Substitutions in a nanobody against a DUF4325 domain-containing protein

The starting design was a 124-residue nanobody set against a DUF4325 domain-containing protein from the Bacteroidota/Chlorobiota group. All structures and binding changes described here were predicted by computer, and none was measured experimentally. Residues are numbered sequentially along each chain, without an antibody numbering scheme.

Target sequence, possibly one domain of the protein: MLKLIEKYNTTHLSTRTHAKQVFDDLMSLEPSKQVLDFTGIEFSSRSFMVQLYAMLASQHSQARFSNMNDQVEQMYRLALNAYNKPAAFQVSVDIGNAPRVMVLS

Starting binder: QVQLVESGGGLVQAGDSLTLSCAASGRRLNIYYLGWFRQHPGKEREFVASISGVSDKTYYADSVKGRFTISRDDVKNMVYLQMNSLKPEDTAVYYCAASNLAGSPYDPRAYAYWGQGTQVTVSS

Here is the predicted structure of the unmutated complex.
């Protein structure tokens, strides 16, 4: 299990660099222990979650996301939808950052 | 690829309880909702209950709220529907379903994967 608040000493996960760090640290664990524990994490940016989800999904990971609050889970839902939606169409989503790779504007 | 197999259907009397089970196999990361729908003879599939694959949040049709309970077991990749105080109008084929999108938990069109169904019959 990777306890994010204990490992990174932050309540906010906001960058693609953090997403890469989390991915690498998680992948270093035995597959049966690959659980991301979001207890105490107050905030995830869209960029963090989209990057993390995409890296895990592209590796066919069975990793679990656990103990997400409502804000973090909202980012997880956006990341999941972005990855699994039909390639011919993307839905514009109002986010805290400027529209990026996930949005057609 | 997600496969769903229902079990636990049967014939019961009004007022009885029954537990349906759904074994899910395949890629967990691609599942956001796991749910139950039912189809009465000659009718469209209707929503019964759903649970988020990443939280404990649950959703129920008004007609079953307080009588039915959905739960999941992440270790066994199982979803259960506990049906109490069954009525003849609960008679239907019950389908397990899974969504790979975080859309409406109530809308059957949001669910990409479906089981074969299990018959529940409630006699007077």
């Amino acid at each position: 299990m990777l306890k994010l608040i204990e490992k990174y000493n932050t309540t906010h996960l906001s960058t693609r660099t953090h997403a890469k760090q989390v991915f690498d640290d998680l992948m270093s664990l035995e597959p049966s222990k690959q659980v991301l524990d979001f207890t105490g994490i107050e905030f995830s940016s869209r960029s963090f979650m989209v990057q993390l989800y995409a890296m895990l999904a592209s590796q066919h990971s069975q990793a679990r996301f656990s103990n997400m609050n409502d804000q973090v889970e909202q980012m997880y839902r956006l990341a999941l939808n972005a990855y699994n939606k039909p390639a011919a169409f993307q839905v514009s989503v109002d986010i805290g950052n400027a529209p990026r790779v996930m949005v057609l504007s | 690829q997600v496969q769903l197999v229902e079990s636990g259907g049967g014939l019961v009397q009004a007022g009885d309880s029954l537990t349906l089970s759904c074994a899910a196999s395949g890629r967990r990361l691609n599942i956001y909702y796991l749910g139950w729908f039912r189809q009465h003879p000659g009718k469209e599939r209707e929503f019964v209950a759903s649970i988020s694959g990443v939280s404990d949040k649950t959703y129920y049709a008004d007609s079953v709220k307080g009588r039915f309970t959905i739960s999941r077991d992440d270790v066994k990749n199982m979803v259960y529907l506990q049906m109490n105080s069954l009525k003849p109008e609960d008679t239907a084929v019950y389908y397990c379903a899974a969504s790979n999108l975080a859309g409406s938990p109530y809308d059957p069109r949001a669910y990409a994967y479906w089981g074969q169904g299990t018959q529940v019959t409630v006699s007077s």

In CDR1, binder L29 nestled against target Y53, L56, A57 and F65, while binder R27 and R28 met the target loop and strand running from H60 to R64. Framework residue D74 of the binder formed a salt bridge with that arginine. Binder Y32, V54 in CDR2 and residues 100 to 102 in CDR3 lay along a helical surface of the target stretching from E73 to N84. This design was the first reference, and each step was compared with the reference of the moment, meaning the best design up to then.

The first step, R27N, was predicted to boost binding. The binder's arginine had rested on target H60 and hydrogen-bonded to it, whereas asparagine only grazed H60, S61 and Q62. Elsewhere, binder L101 gained contact with target K85, and binder R28 stopped leaning on target R64. Less positive charge near R64 may have helped, but the contacts gave no clear explanation. This variant became the reference.

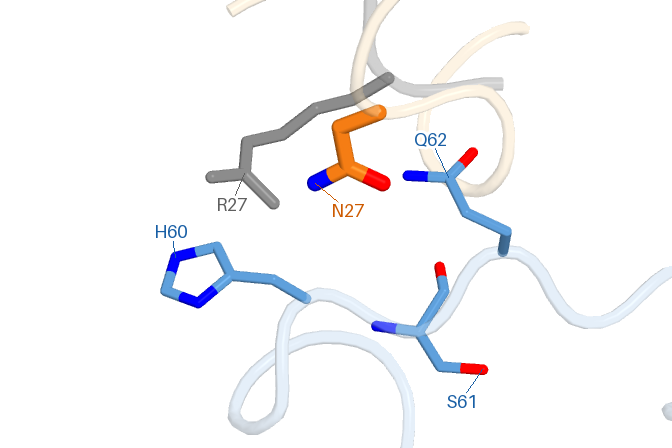
R27N beside target H60, S61 and Q62, with the old side chain in gray, the new one in orange and target residues in blue. Dashes in these pictures mark polar contacts in a single prediction; the discussion ignores those that don't recur across predictions.

With Y32H, the modelled interaction became much weaker. The tyrosine had hydrogen-bonded to target E73 and lain against Y76, R77 and L80. The histidine variant could not be placed reliably, so its contacts were unknown, but the shorter ring may have been unable to reach E73 in this pose.

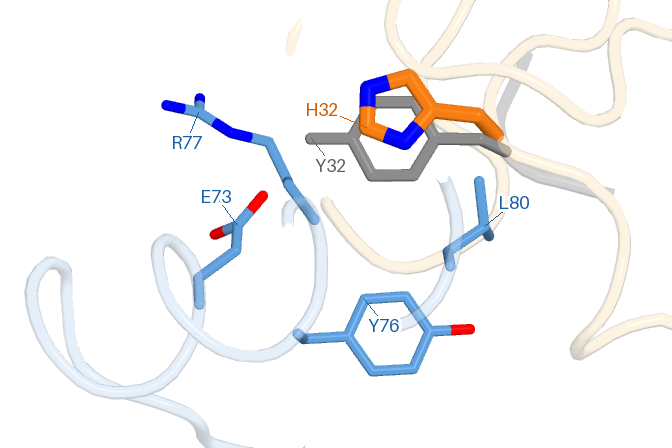
Y32H laid onto the earlier design's pose, with target E73, Y76, R77 and L80.

Y32D was also expected to be a far weaker binder, and it too lacked a dependable pose. Aspartate would remove the ring and bring a negative charge toward target E73, a cost that nearby R77 apparently did not offset.

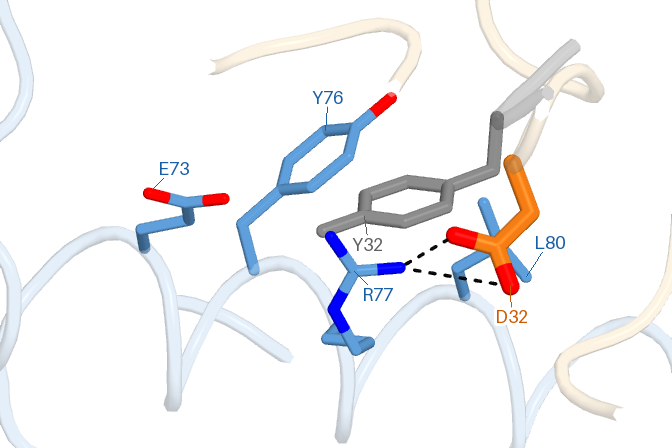
Y32D with target E73, Y76, R77 and L80.

N27H left predicted binding essentially unchanged. Histidine settled against target H60, which asparagine had only brushed, and binder R28 regained its contact with target R64. Closer contact with this loop thus brought no evident benefit, and the reference kept N27.

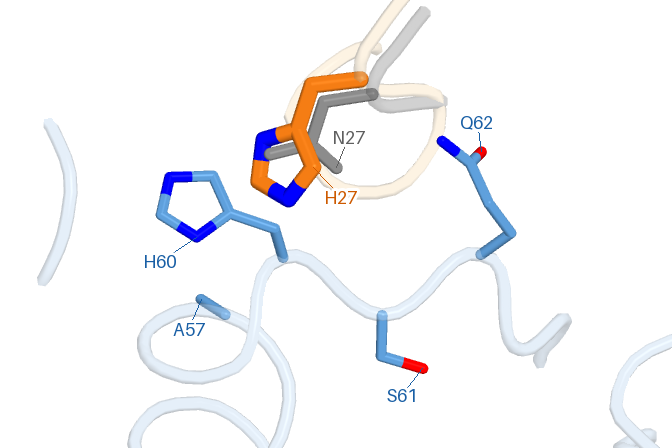
N27H near target A57, H60, S61 and Q62.

S52R was predicted to diminish binding sharply. The binder's serine had made only slight contact with target E73. Arginine could in principle pair with that glutamate, but no trustworthy pose emerged, perhaps because there was too little room for so long a side chain.

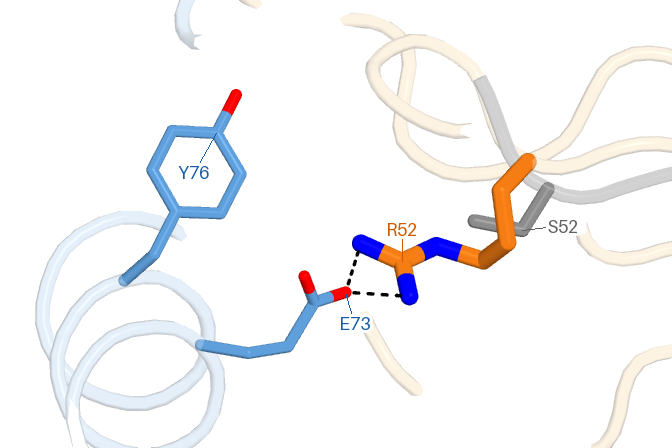
S52R near target E73 and Y76.

The combination R28E+V54H+S55R+A102S greatly weakened the modelled interaction and left the placement uncertain. It removed a repulsion between binder R28 and target R64, but also put a polar ring where V54 had fitted against target M68, E73 and Y76. Binder S55 had been at the edge of target E73, and A102 had touched R77. No single substitution could be blamed.

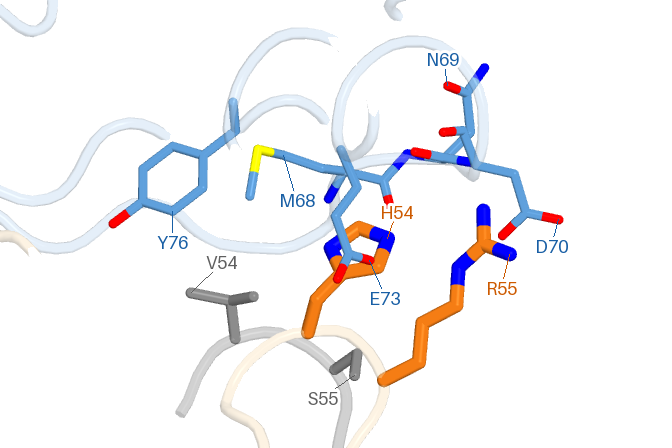
V54H and S55R laid onto the earlier design's pose, with target M68, N69, D70, E73 and Y76.

S55G alone was expected to give a much weaker binder. The serine's glancing contact with target E73 hardly explained this, and the variant had no reliable pose to inspect. Glycine may have loosened CDR2 or removed a useful hydroxyl near the glutamate.

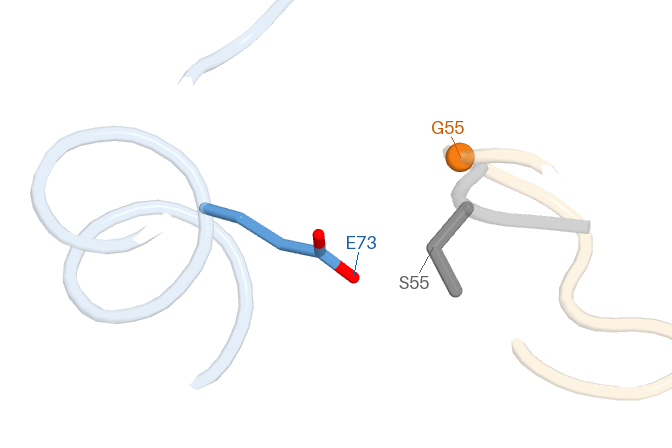
S55G beside target E73.

For G26K+R28I+V54L+L101Y, predicted binding fell steeply, and the complex could not be modelled with confidence. Binder G26 and R28 had made backbone hydrogen bonds to target Q62. The other substitutions enlarged binder V54, by target M68 and Y76, and L101, by target N81, N84 and K85. Crowding or an altered CDR1 backbone was plausible, but the effects could not be separated.

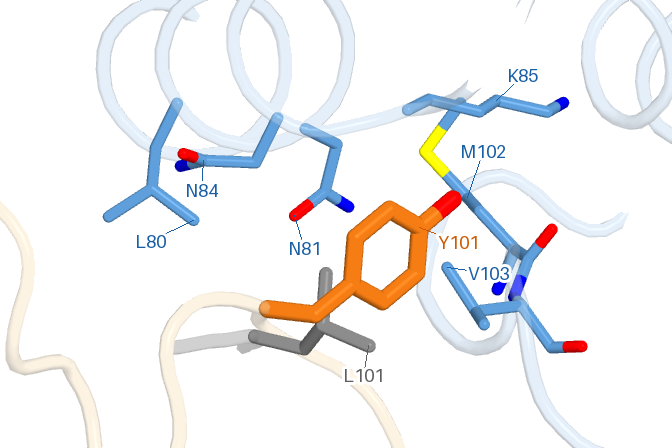
L101Y with target L80, N81, N84 and K85 among the surrounding residues.

L29P+Y32L+N100F+L101P was predicted to diminish binding severely, with no settled pose. Binder L29 had combined hydrophobic contacts with backbone hydrogen bonds to target Y53 and Y76, and proline both restricts the backbone and lacks an amide hydrogen. The variant also lost the binder's Y32 hydroxyl and altered both CDR3 residues resting on target N84, so the cause remained open.

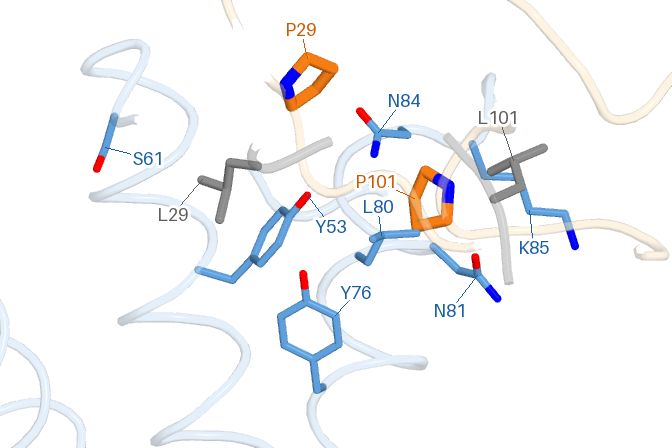
L29P and L101P laid onto the earlier design's pose, with target Y53, S61, Y76, L80, N81, N84 and K85.

The modelled interaction was far weaker with S52Y, whose position on the target was unresolved. Tyrosine and arginine differ in chemistry but are both much larger than serine, which suggested limited space at this binder position near target E73.

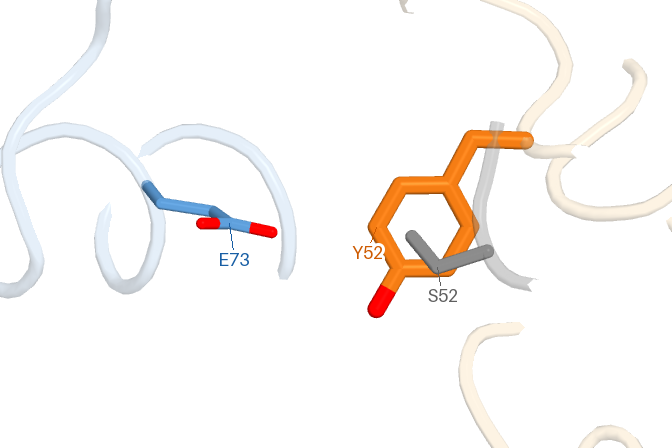
S52Y beside target E73.

Y32L+V54L+S55F+L101K was expected to bind much more weakly and yielded no credible pose. It made the binder more hydrophobic around the charged target E73, removing the hydroxyls of Y32 and S55, and placed a lysine near target K85. Either feature might have been costly.

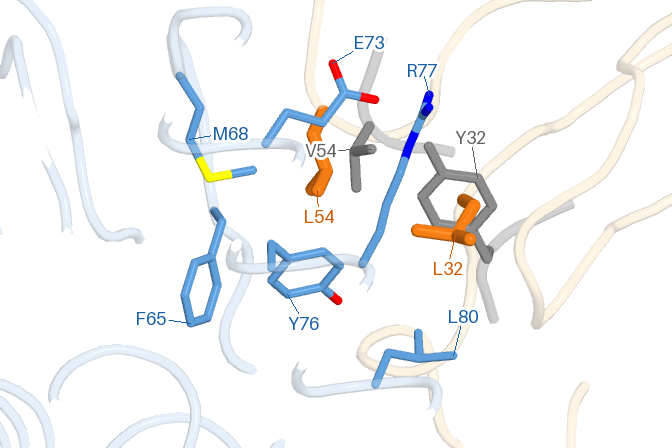
V54L and Y32L with target F65, M68, E73, Y76, R77 and L80.

N27R+R28T+A102L+A110D produced a large drop in predicted binding. Binder R27 returned to target H60, but T28 only skimmed Q62 and R64, without the former backbone hydrogen bond. Binder L102 lay against target R77 and N81 but lost the backbone bond to N81, and position 110 remained out of steady contact. Binder V54 gained contact with target F65 and backbone bonds to N67 and M68, while N100 and L101 left target N84. The gains at CDR2 apparently did not cover the losses.

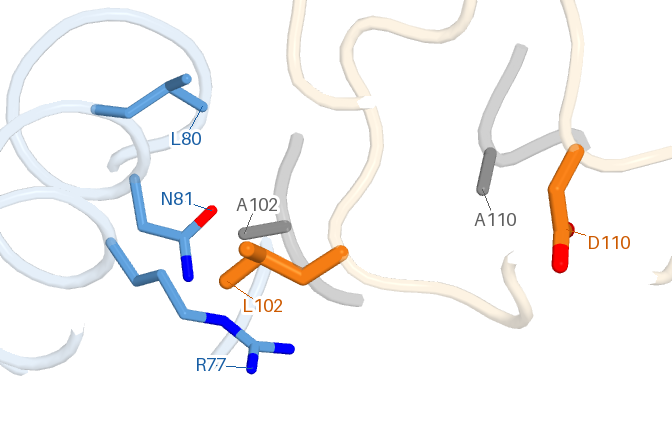
A102L and A110D, with target R77, L80 and N81.

The variant N27R+R28T+N30G+D56E was expected to be a weaker binder. Binder R27 hydrogen-bonded to target H60, T28 again lost the bond to Q62, and G30 gave up the hydrogen bond that N30 had made to target Y53. Binder E56 just reached target N67. Added contacts at binder L29, Y32 and V54 came with losses between CDR3 and target N84 and K85. Undoing R27N probably contributed, although its share was not isolated.

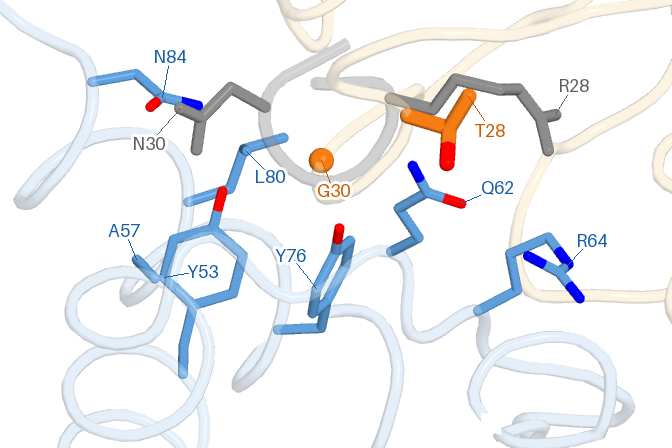
N30G and R28T, with target Y53, A57, Q62, R64, Y76, L80 and N84.

R28Y was predicted to diminish binding greatly, and no convincing pose was found. The binder's arginine had bonded through its backbone to target Q62 and sat near the like-charged R64. Tyrosine removed that repulsion, so charge did not explain the result. A rigid ring may have fitted less well than a flexible chain.

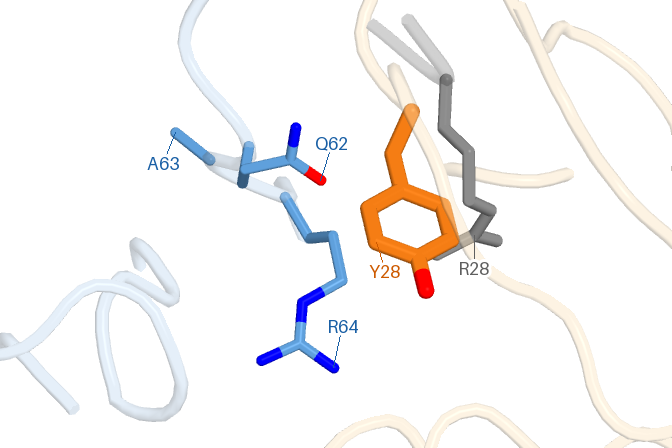
R28Y near target Q62, A63 and R64.

G26Y+S52L+L101V+A102V made the modelled interaction much weaker, again without a usable pose. It replaced the binder glycine bonded to target Q62 and put branched valines beside target R77, N81, N84 and K85. It also enlarged binder S52, consistent with the earlier losses there, though any of the substitutions could have mattered.

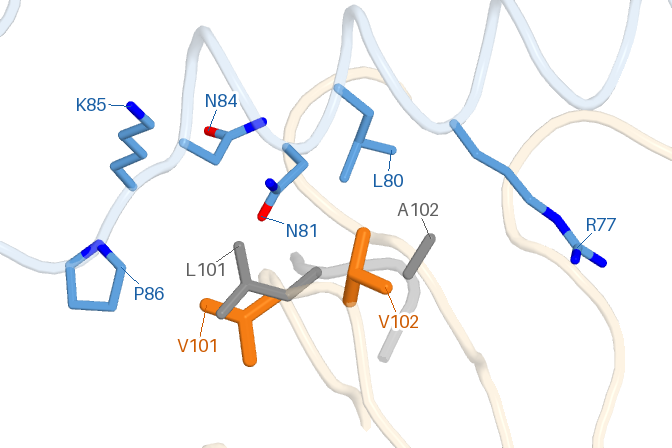
L101V and A102V, with target R77, L80, N81, N84, K85 and P86.

N100T was predicted to boost binding. The binder's asparagine had rested on target N84 and bonded to it through the backbone, whereas threonine made no lasting contact and the pose shifted. Binder Y32 switched its hydrogen bond from target E73 to N81, L29 reached target S61, and R28 came to lie on target R64. The bonds from binder R28 to target Q62 and from binder N30 to target Y53 disappeared. Releasing CDR3 may have let the nanobody seat better overall. The variant became the reference.

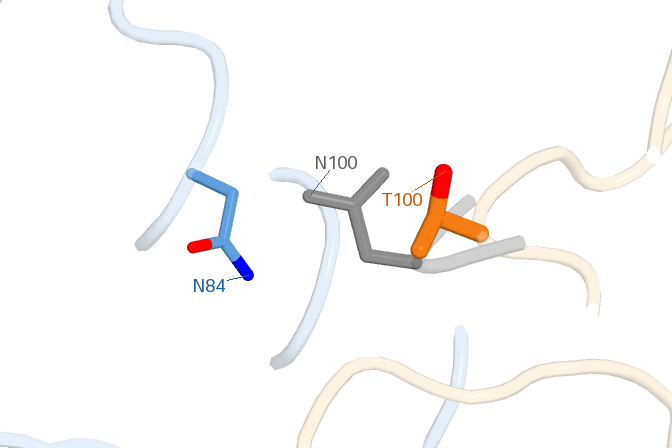
N100T with target N84.

With G53N+A102S+G103A+A110G, the modelled interaction grew stronger. Binder N53 lightly touched target Y76 as well as F65, S102 brushed target R77 as alanine had, and positions 103 and 110 made no steady contact. The clearest gain was a hydrogen bond from the binder's framework N77 to target R64. This suggested an indirect effect on loop shape or seating, which could not be assigned to one substitution. The whole set was carried into the reference.

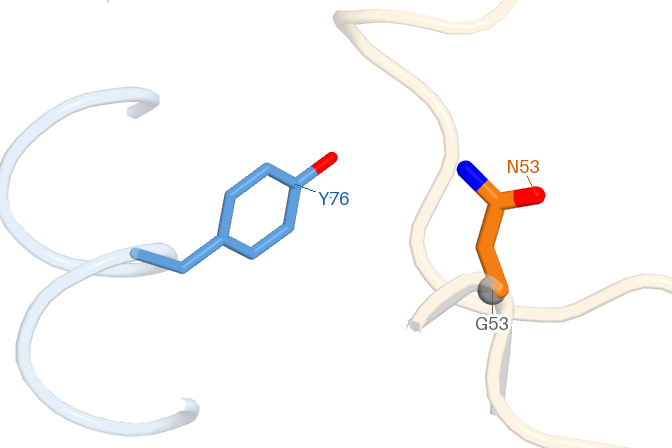
G53N near target Y76.

Y32T made little difference to predicted binding. Threonine kept the contact with target R77 but lost the contact with L80 and the hydrogen bond to N81. The ring therefore seemed dispensable in the shifted pose, although histidine and aspartate had fared poorly in the earlier one. Side chain and background both differed, so either could account for the contrast. The reference retained Y32.

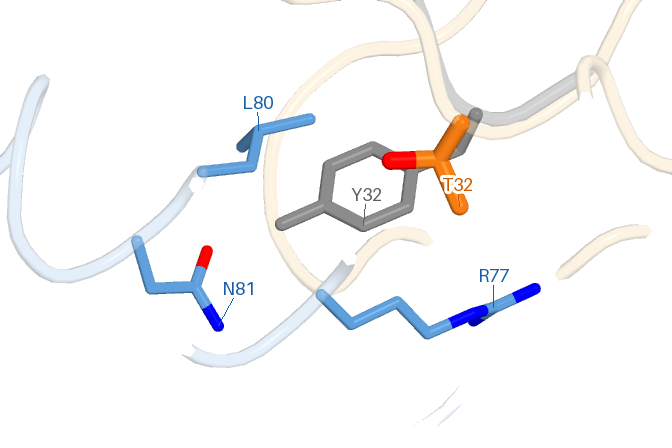
Y32T with target R77, L80 and N81.

L29I was expected to be a far weaker binder. Isoleucine preserved the backbone bonds to target Y53 and Y76 and the contacts with Y53, L56, A57 and F65, but no longer lay against S61. The framework hydrogen bonds from binder D74 to target S66 and from binder N77 to target R64 were also lost. Branching nearer the backbone may have changed how this residue sat in its pocket, displacing the framework. L29 was kept.

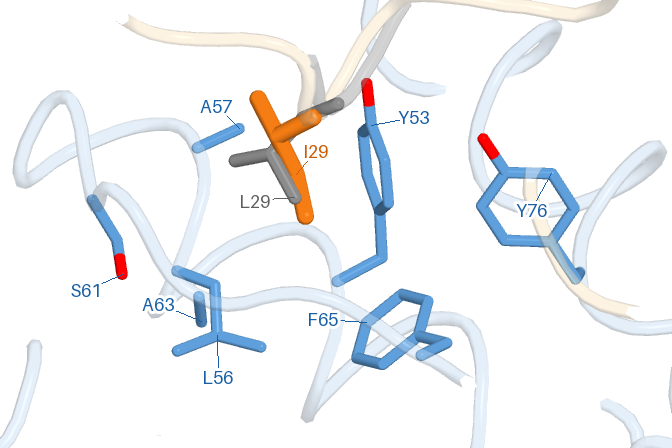
L29I among target Y53, L56, A57, S61, A63, F65 and Y76.

The best design overall carried R27N+G53N+N100T+A102S+G103A+A110G. It had a confidently modelled interface and was expected to be a much stronger binder than the starting design.

Final binder: QVQLVESGGGLVQAGDSLTLSCAASGNRLNIYYLGWFRQHPGKEREFVASISNVSDKTYYADSVKGRFTISRDDVKNMVYLQMNSLKPEDTAVYYCAASTLSASPYDPRGYAYWGQGTQVTVSS

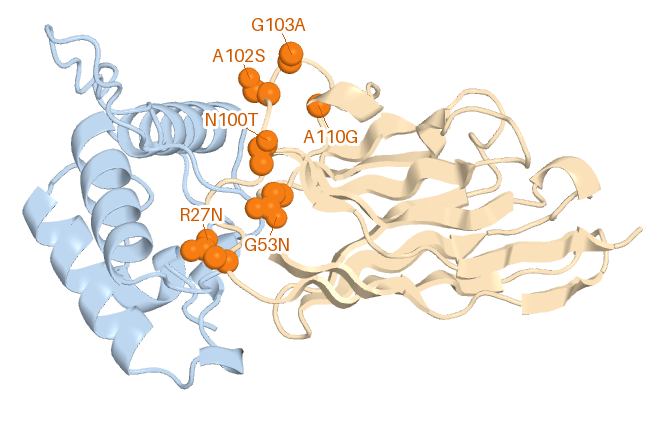
The whole final complex, with the target in pale blue, the binder in pale orange and side chains that differ from the start as orange spheres.

For this target, the predictions favored an interface carried by CDR1, CDR2 and the framework, with little direct help from CDR3. Leucine at binder position 29 suited the pocket of target Y53, L56, A57, S61 and F65. Valine at binder 54 lay against target F65, M68, E73 and Y76 and made backbone bonds to N67 and M68, though it was never varied alone. The target's acidic patch was met by small hydroxyl side chains at binder 52 and 55, which bonded to E73, and by binder K57, which formed salt bridges with D70 and E73. Binder Y33 hydrogen-bonded to target R77, while polar framework residues D74 and N77 engaged target R64 and S66.

The predictions also favored asparagine or histidine over arginine at binder 27, retention of R28, and threonine over asparagine at 100. Position 32 accepted tyrosine or threonine in the final pose. They argued against isoleucine at 29, bulky residues at 52, glycine at 55, tyrosine at 28 and, at least in the earlier pose, histidine or aspartate at 32.